# Editing a nanobody against a NifU family protein

The target was a NifU family protein from Trebonia, possibly a single domain of it: MQDIASMLAADGYNLAVEELGHRVALTVSPGPEACEDCLVPKDVFRGIAAHQLGIEGDLIDITYPADLPGYQGSTH

The starting binder was a 119-residue nanobody: QVKLQESGGGLVQPGESLTLSCAVSVRISSFQKTGWYRQAPGKQREMVASIFRRGGILYLDSVKGRFTVSRDNTKNTVKLQMNSLKPEDTAIYYCNAVLTSEGVSGQYWGQGTQVTVSS

Backbone model:
Amino acid sequence: MQDIASMLAADGYNLAVEELGHRVALTVSPGPEACEDCLVPKDVFRGIAAHQLGIEGDLIDITYPADLPGYQGSTH
Amino acid sequence: QVKLQESGGGLVQPGESLTLSCAVSVRISSFQKTGWYRQAPGKQREMVASIFRRGGILYLDSVKGRFTVSRDNTKNTVKLQMNSLKPEDTAIYYCNAVLTSEGVSGQYWGQGTQVTVSS
């Protein structure tokens, strides 16, 4: 997961990871330098994360910036 | 329309190198992600290497240190340098790109190029 976090940081995003039993929750939140149109669609990100984690994609819950309170950017 | 065309595949011996190239018909600097996937017989397609919009790179763990992905925005090409090839690298390699623009998103694939590393 650190490689994915570093990739997101290059685009100006923070990654939070929470393990919840068999599921993993990933939260992508914008930092001060966030690139509004840099993020891949959630389904593409889910596939990357599933492969890196070695688990089924349907066990991964993804929160993107547009899902967060107070978001002021482009939706994906 | 987005078109991806791979070249550079072939038959090599273990330890040898190949360079794969992908020509992209539109400006690749607009893509959120470009890179390479591979699929071996009987296996699911897997990400090998990807370059993201601001230059972040992800590699499959088993190729890290042996493969290098790069992008040339001037020539509209994405390359994969594959060094120290092993029989387990044998697969069809696909160029991949993700473009989200003006509310339209798409994932695009080339036709694939065969890489065979003799056992």
């Amino acid at each position: 997961m650190q490689d994915i976090a570093s990739m997101l940081a290059a685009d100006g995003y923070n990654l939070a990871v929470e393990e919840l039993g068999h599921r993993v929750a990933l939260t992508v939140s914008p930092g001060p330098e966030a690139c509004e149109d840099c993020l891949v669609p959630k389904d593409v990100f889910r596939g990357i994360a599933a492969h890196q984690l070695g688990i089924e994609g349907d066990l991964i819950d993804i929160t993107y910036p547009a899902d967060l309170p107070g978001y002021q950017g482009s939706t994906h | 329309q987005v078109k991806l065309q791979e070249s550079g595949g072939g038959l090599v011996q273990p330890g040898e190198s190949l360079t794969l190239s992908c020509a992209v018909s539109v400006r690749i600097s607009s893509f959120q992600k470009t890179g390479w996937y591979r699929q071996a017989p009987g296996k699911q397609r897997e990400m090998v290497a990807s370059i993201f919009r601001r230059g972040g790179i992800l590699y499959l763990d088993s190729v890290k240190g042996r493969f290098t992905v790069s992008r040339d925005n001037t020539k509209n090409t994405v390359k994969l340098q594959m060094n120290s090839l092993k029989p387990e690298d044998t697969a069809i390699y696909y160029c991949n790109a993700v473009l989200t623009s003006e509310g339209v998103s798409g994932q695009y694939w080339g036709q694939g190029t065969q890489v065979t590393v003799s056992s």

The site combined a largely greasy helical face (target I4, M7, V44, I48) with a loop running from E33 to P41, bordered by the acidic D3, D11 and D37. The binder's CDR2 reached across both parts, while CDR1 and CDR3 lay around target V40 and P41. Residues are numbered sequentially along each chain, not by an antibody scheme.

All structures and effects here came from computation rather than experiment. Each candidate was built on the template, the best design up to that point, and compared with it.

## K33L and T100I

Binder K33 in CDR1 lay against target V40 and I48, while T100 in CDR3 grazed P41. The edits were predicted to hurt binding. I100 reached V40 and P41, but L33 kept only V40. Leucine is shorter than lysine, so lost reach may have outweighed the new contact.

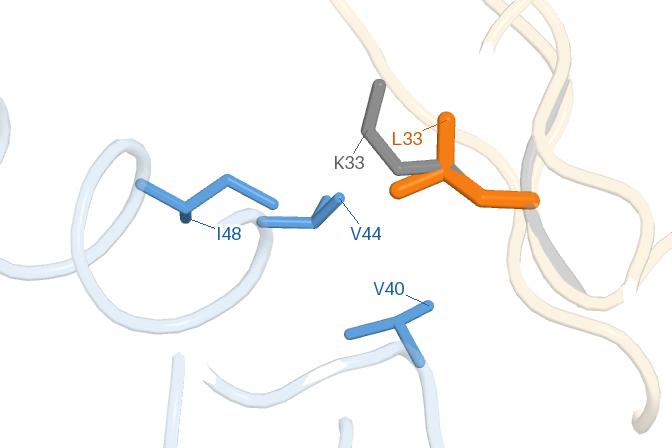
K33L beside target V40, V44 and I48, with the old side chain gray, the new one orange and target residues blue. Throughout, dashed lines are the polar contacts of just the one model drawn; some don't hold up in repeat predictions, and the text doesn't count them.

## G56W and T100I

Binder G56 in CDR2 sat at the fringe of target M7 and A10, and T100 brushed P41. The computed call was a large loss. The candidate could not be placed reliably on the target. Glycine leaves room and permits tight turns, so tryptophan may have crowded the helix or distorted CDR2.

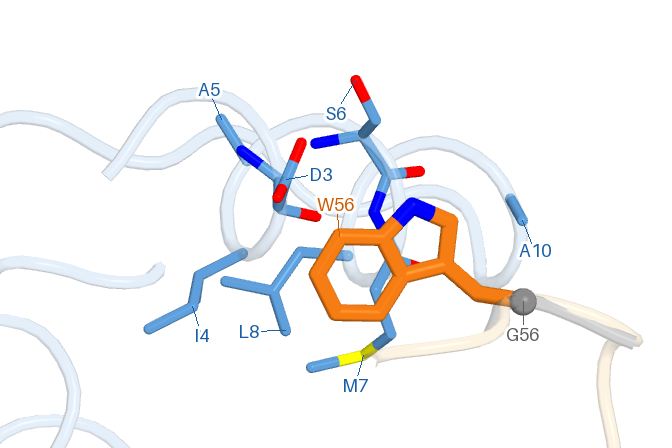
G56W, overlaid on the earlier design's pose, near target M7 and A10.

## R54H and S105V

Binder R54 in CDR2 rested against target A10, D11 and C35, and made hydrogen bonds involving backbone atoms with D11 and E33. S105 in CDR3 skimmed P41. This candidate was expected to bind far less well than the template. No dependable pose emerged. Histidine lacks arginine's length and steady positive charge, which plausibly suited this acidic corner.

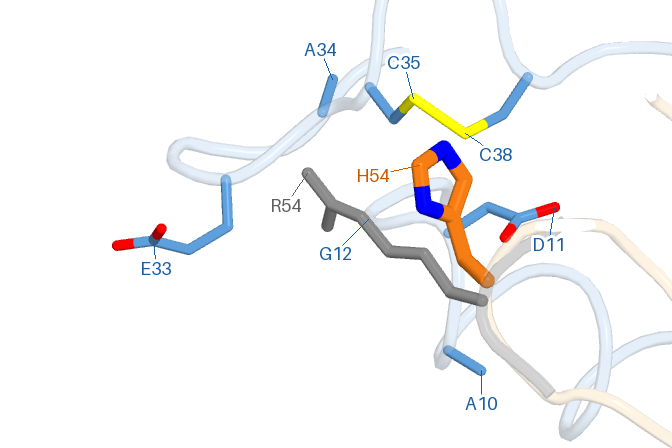
R54H, overlaid on the earlier design's pose, among target A10, D11, E33 and C35.

## V98I and Q107E

In CDR3, binder V98 lay on target P41 and V44, and Q107 just reached V44. In the model, the pair seemed to help binding, and it became the template. I98 kept the same partners, while E107 made no lasting contact. Isoleucine's extra carbon may have filled the hydrophobic patch better, though the contacts did not show which edit mattered.

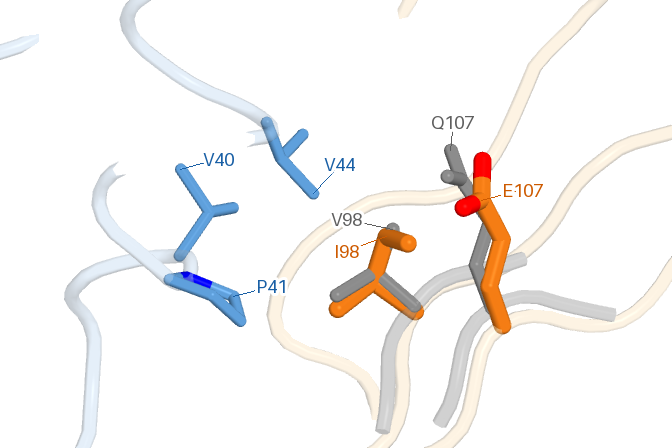
V98I and Q107E near target V40, P41 and V44.

## F31S and K33M

Binder F31 in CDR1 had no regular partner, and K33 touched target V40 and I48. The prediction was a gain, and both edits were carried forward. S31 stayed clear of the target, while M33 met V40 and V44. Elsewhere, binder Q32 gained a hydrogen bond to the backbone of target L39, framework E46 gained one to target H51, and I98 reached V40, although F52 lost I48. Methionine is uncharged like leucine but longer and more flexible, which may have suited this greasy surface. F31S could also have contributed indirectly.

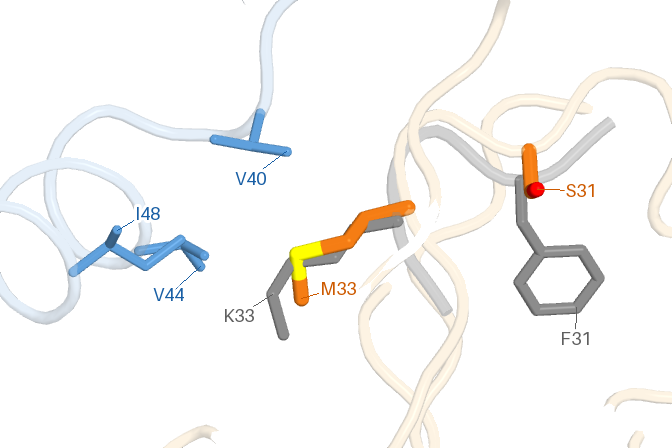
K33M and F31S, with target V40, V44 and I48.

## R54Y and L58N

Binder R54 bridged target D11 and the E33–C35 stretch, while L58 in CDR2 covered D3, I4 and M7. The edits presumably left the binder far inferior to the template, as modelled. Its placement was uncertain. Removing both a positive charge near acids and a hydrophobic contact probably undermined CDR2 at two points.

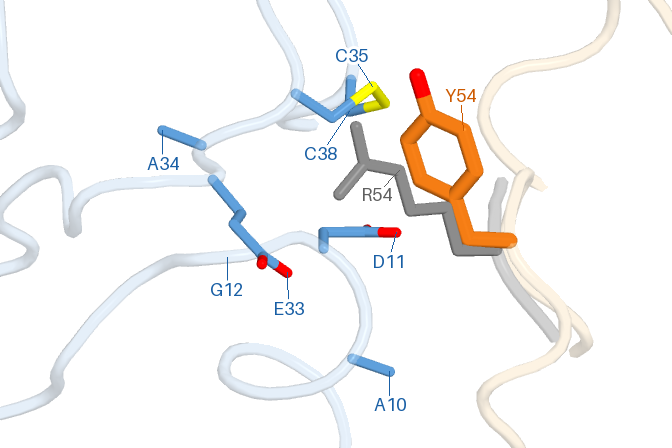
R54Y, overlaid on the earlier design's pose, near target D11, E33 and C35.

## R54N and Y59G

Binder R54 spanned target A10, D11, E33 and C35, and Y59 in CDR2 grazed Q52. The pair was predicted to hurt binding badly. N54 hydrogen-bonded to D11 but lost the other partners, and G59 remained marginal. Binder Q32 also lost its packing against target C38 and L39, and M33 lost V40. Asparagine seemed too short to bridge helix and loop, and glycine may have loosened the fold.

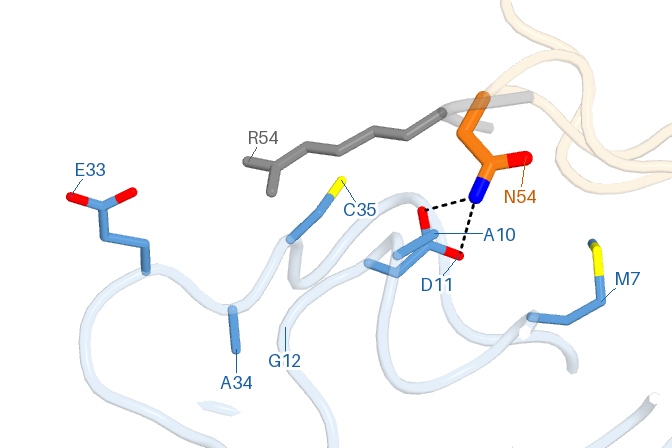
R54N facing target A10, D11, E33 and C35.

## L58A and E107S

Binder L58 leaned on target D3, I4 and M7, while E107 now lay at the edge of V44. The modelled result was a large loss. Neither new residue held a contact. Since L58 had much more to lose, uncovering the helix was the likelier cause.

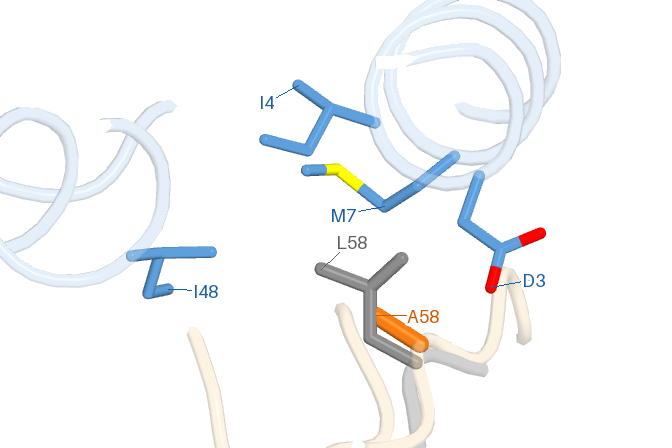
L58A opposite target D3, I4 and M7.

## G56M and L58N

Binder G56 skirted target M7 and A10, near where L58 met D3, I4 and M7. Predicted binding fell far below the template's. No trustworthy complex was found. Bulk at 56 may again have crowded the turn, while polar asparagine would be a poor cover for I4 and M7.

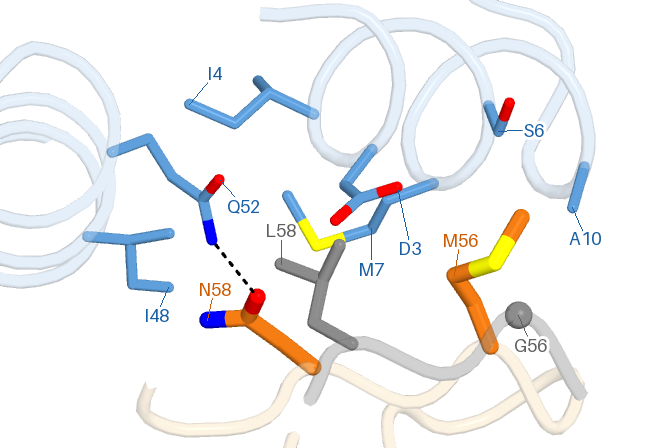
L58N and G56M along target I4, M7 and A10.

## R53Q and R54F

Binder R53 in CDR2 touched target C38 and hydrogen-bonded to the backbone of D37, while R54 engaged A10, D11, E33 and C35. The edits seemed to weaken computed binding sharply. Q53 kept only C38. F54 lay against A10, C35 and C38 and kept the backbone bond to D11, but lost E33. Aromatic packing apparently could not replace the lost hydrogen bonds and positive charges.

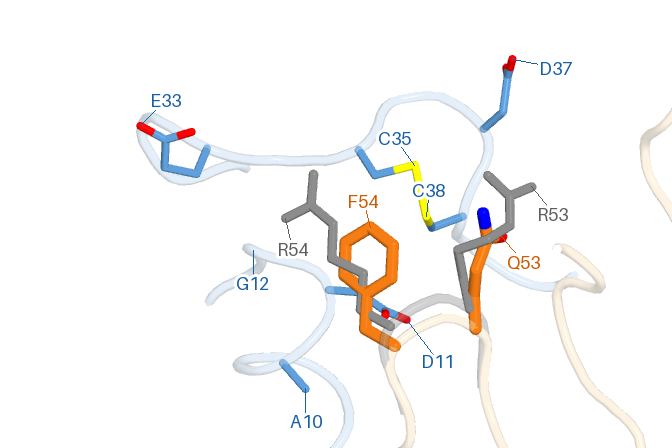
R54F and R53Q near target D11, E33, C35, D37 and C38.

## R54G and L58P

Binder R54 held the region around target D11 and C35, and L58 the helix at I4 and M7. The predicted call was a heavy loss. The model found no convincing way to seat the binder. Glycine removed an entire side chain, and proline may have bent the strand leaving CDR2.

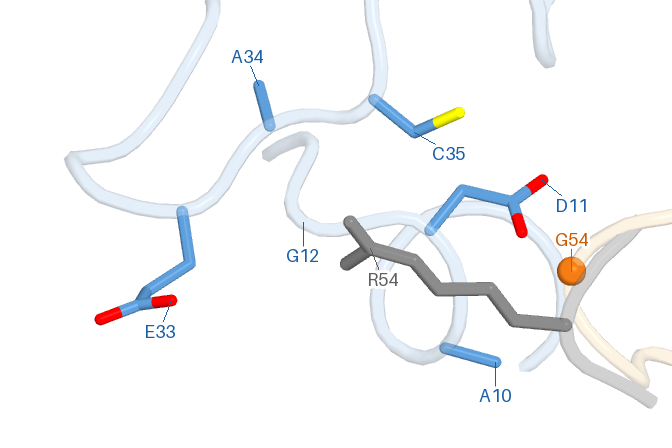
R54G beside target A10, D11, E33 and C35.

## F52I and R54L

Binder F52 in CDR2 contacted target M7 and V40, and R54 reached A10, D11, E33 and C35. This candidate was expected to be much poorer than the template. I52 touched M7 and D11, and M33 shifted from V44 to I48. L54 kept D11 and C35 but lost A10 and the bond to E33, which a leucine side chain cannot make.

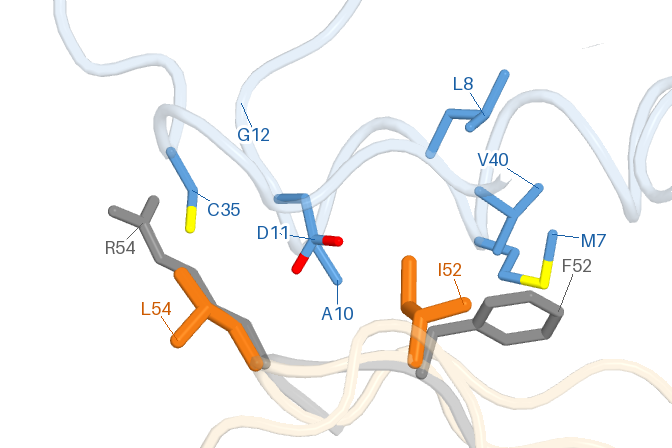
R54L and F52I among target M7, D11, C35 and V40.

## Q32A and R54F

Binder Q32 in CDR1 hydrogen-bonded to the backbone of target D37 and L39 and nestled against C38, L39 and V40. R54 linked D11 to E33. The edits were predicted to damage binding severely. A32 retained only C38, and F52 lost V40. F54 touched A10, D11, C35 and C38 without hydrogen bonds, so the loop had probably lost important polar anchors.

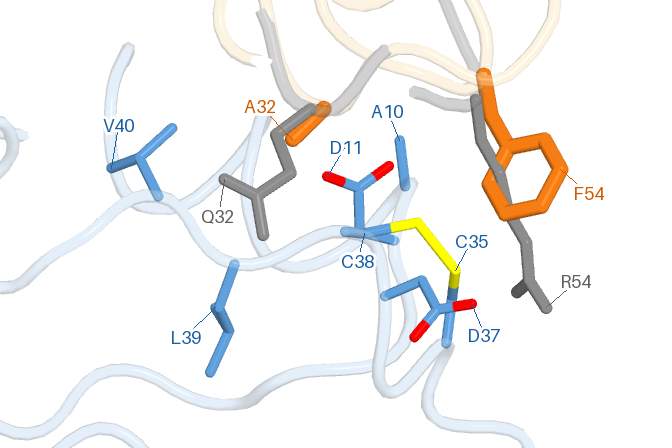
R54F and Q32A with target D11, C35, D37, L39 and V40.

## F52I and I57T

Binder F52 lay on target M7 and V40, while I57 in CDR2 made no lasting contact. The computed call was a gain, and this became the template. I52 met M7 and D11, T57 lightly touched D3 and M7, and M33 traded V44 for M7 and I48. The smaller residue at 52 may have let methionine settle between the helices. F52I had lost alongside R54L, which pointed to R54L as the problem there, although I57T might have supplied the gain here.

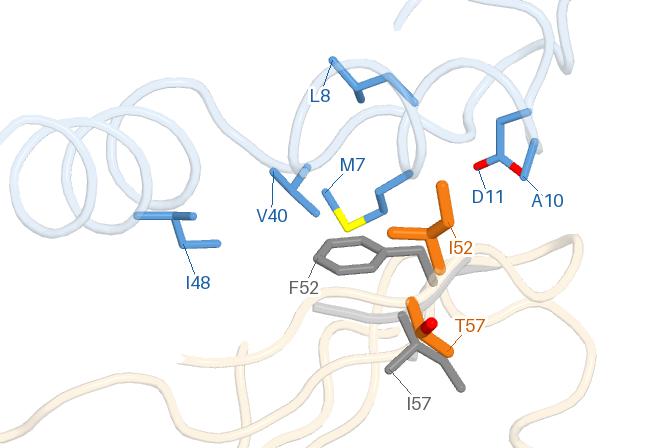
F52I and I57T near target M7, D11, V40 and I48.

## I98W and T100Y

Binder I98 covered target V40, P41 and V44, and T100 now brushed D37. The candidate was modelled as far inferior to the template. W98 kept the same partners, and Y100 reached H76. The contacts did not explain the drop, though two large rings may have fitted poorly.

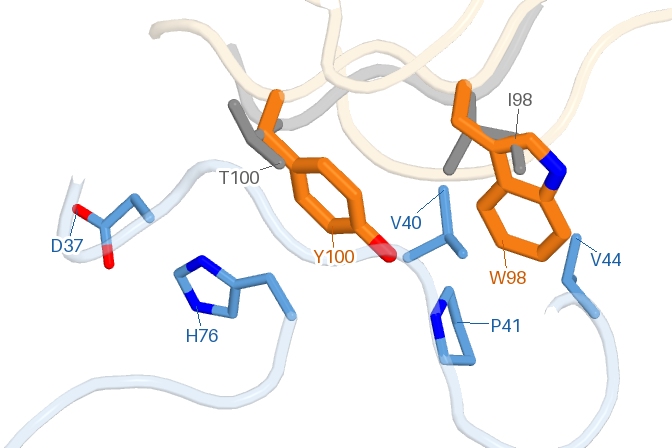
I98W and T100Y with target V40, P41, V44 and H76.

## R53P and T57I

Binder R53 touched target C38 and bonded to the backbone of D37, while T57 skimmed D3 and M7. The pair seemed to hurt predicted binding greatly. The pose became unreliable. Isoleucine at 57 had been tolerated in earlier templates, so proline, rigid and unable to donate a hydrogen bond, was the stronger suspect.

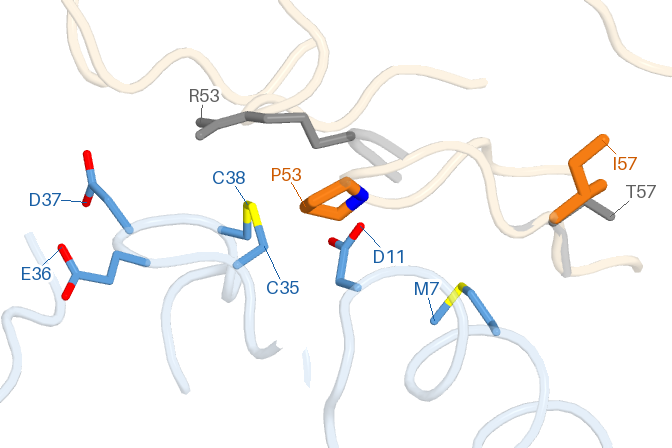
R53P and T57I, overlaid on the earlier design's pose, with target M7, D37 and C38.

## R53S and E107Y

Binder R53 engaged target D37 and C38, and E107 just reached V44. The prediction was a large loss. The binder found no well-defined position. Serine probably lacked the reach and charge to hold the acidic loop, though tyrosine may also have interfered.

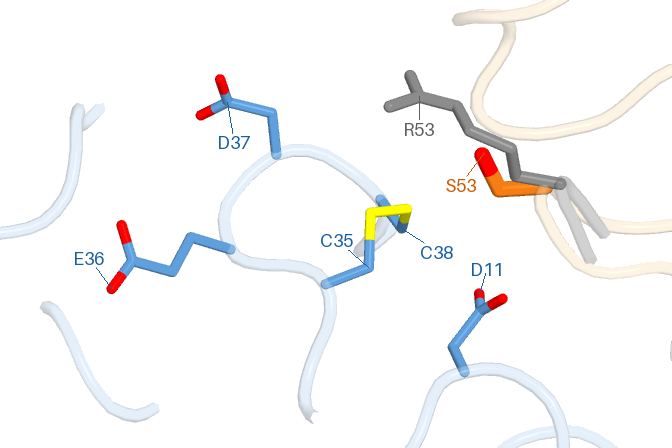
R53S facing target C35, E36, D37 and C38.

## The best design

The best design combined F31S, K33M, F52I, I57T, V98I and Q107E: QVKLQESGGGLVQPGESLTLSCAVSVRISSSQMTGWYRQAPGKQREMVASIIRRGGTLYLDSVKGRFTVSRDNTKNTVKLQMNSLKPEDTAIYYCNAILTSEGVSGEYWGQGTQVTVSS

It was predicted to bind far better than the starting nanobody, with a confidently modelled interface.

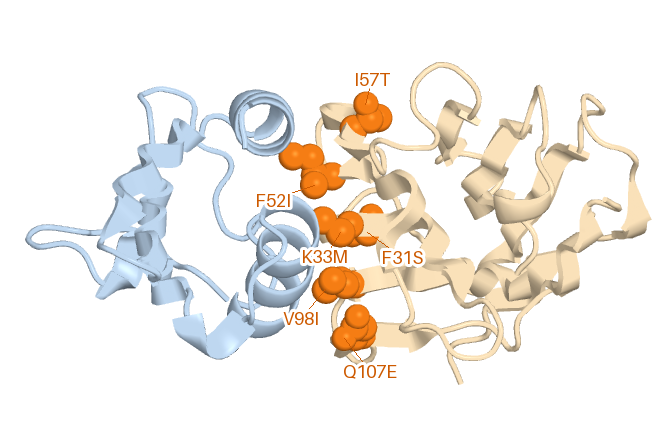
The whole final complex, with the target pale blue, the binder pale orange and side chains that differ from the start as orange spheres.

## What this target wants from a binder

The predictions favored polar anchors along the target's loop: binder Q32 for the backbone of D37 and L39, R53 for D37 and C38, and R54 between D11 and E33. Every candidate that replaced one of these fared far worse, although each carried a second edit.

On the helical face, they favored medium-sized hydrophobic side chains: M33 against target M7, V40 and I48, I52 against M7, L58 over I4 and M7, and I98 on V40, P41 and V44. At the rim, binder E46 hydrogen-bonded to target H51 and K64 formed a salt bridge with D3, though neither was tested by an edit.

The modelled losses argued against giving up either CDR2 arginine, putting a small or polar residue or proline at binder position 58, adding bulk at G56, and placing large aromatics at 98 and 100 together.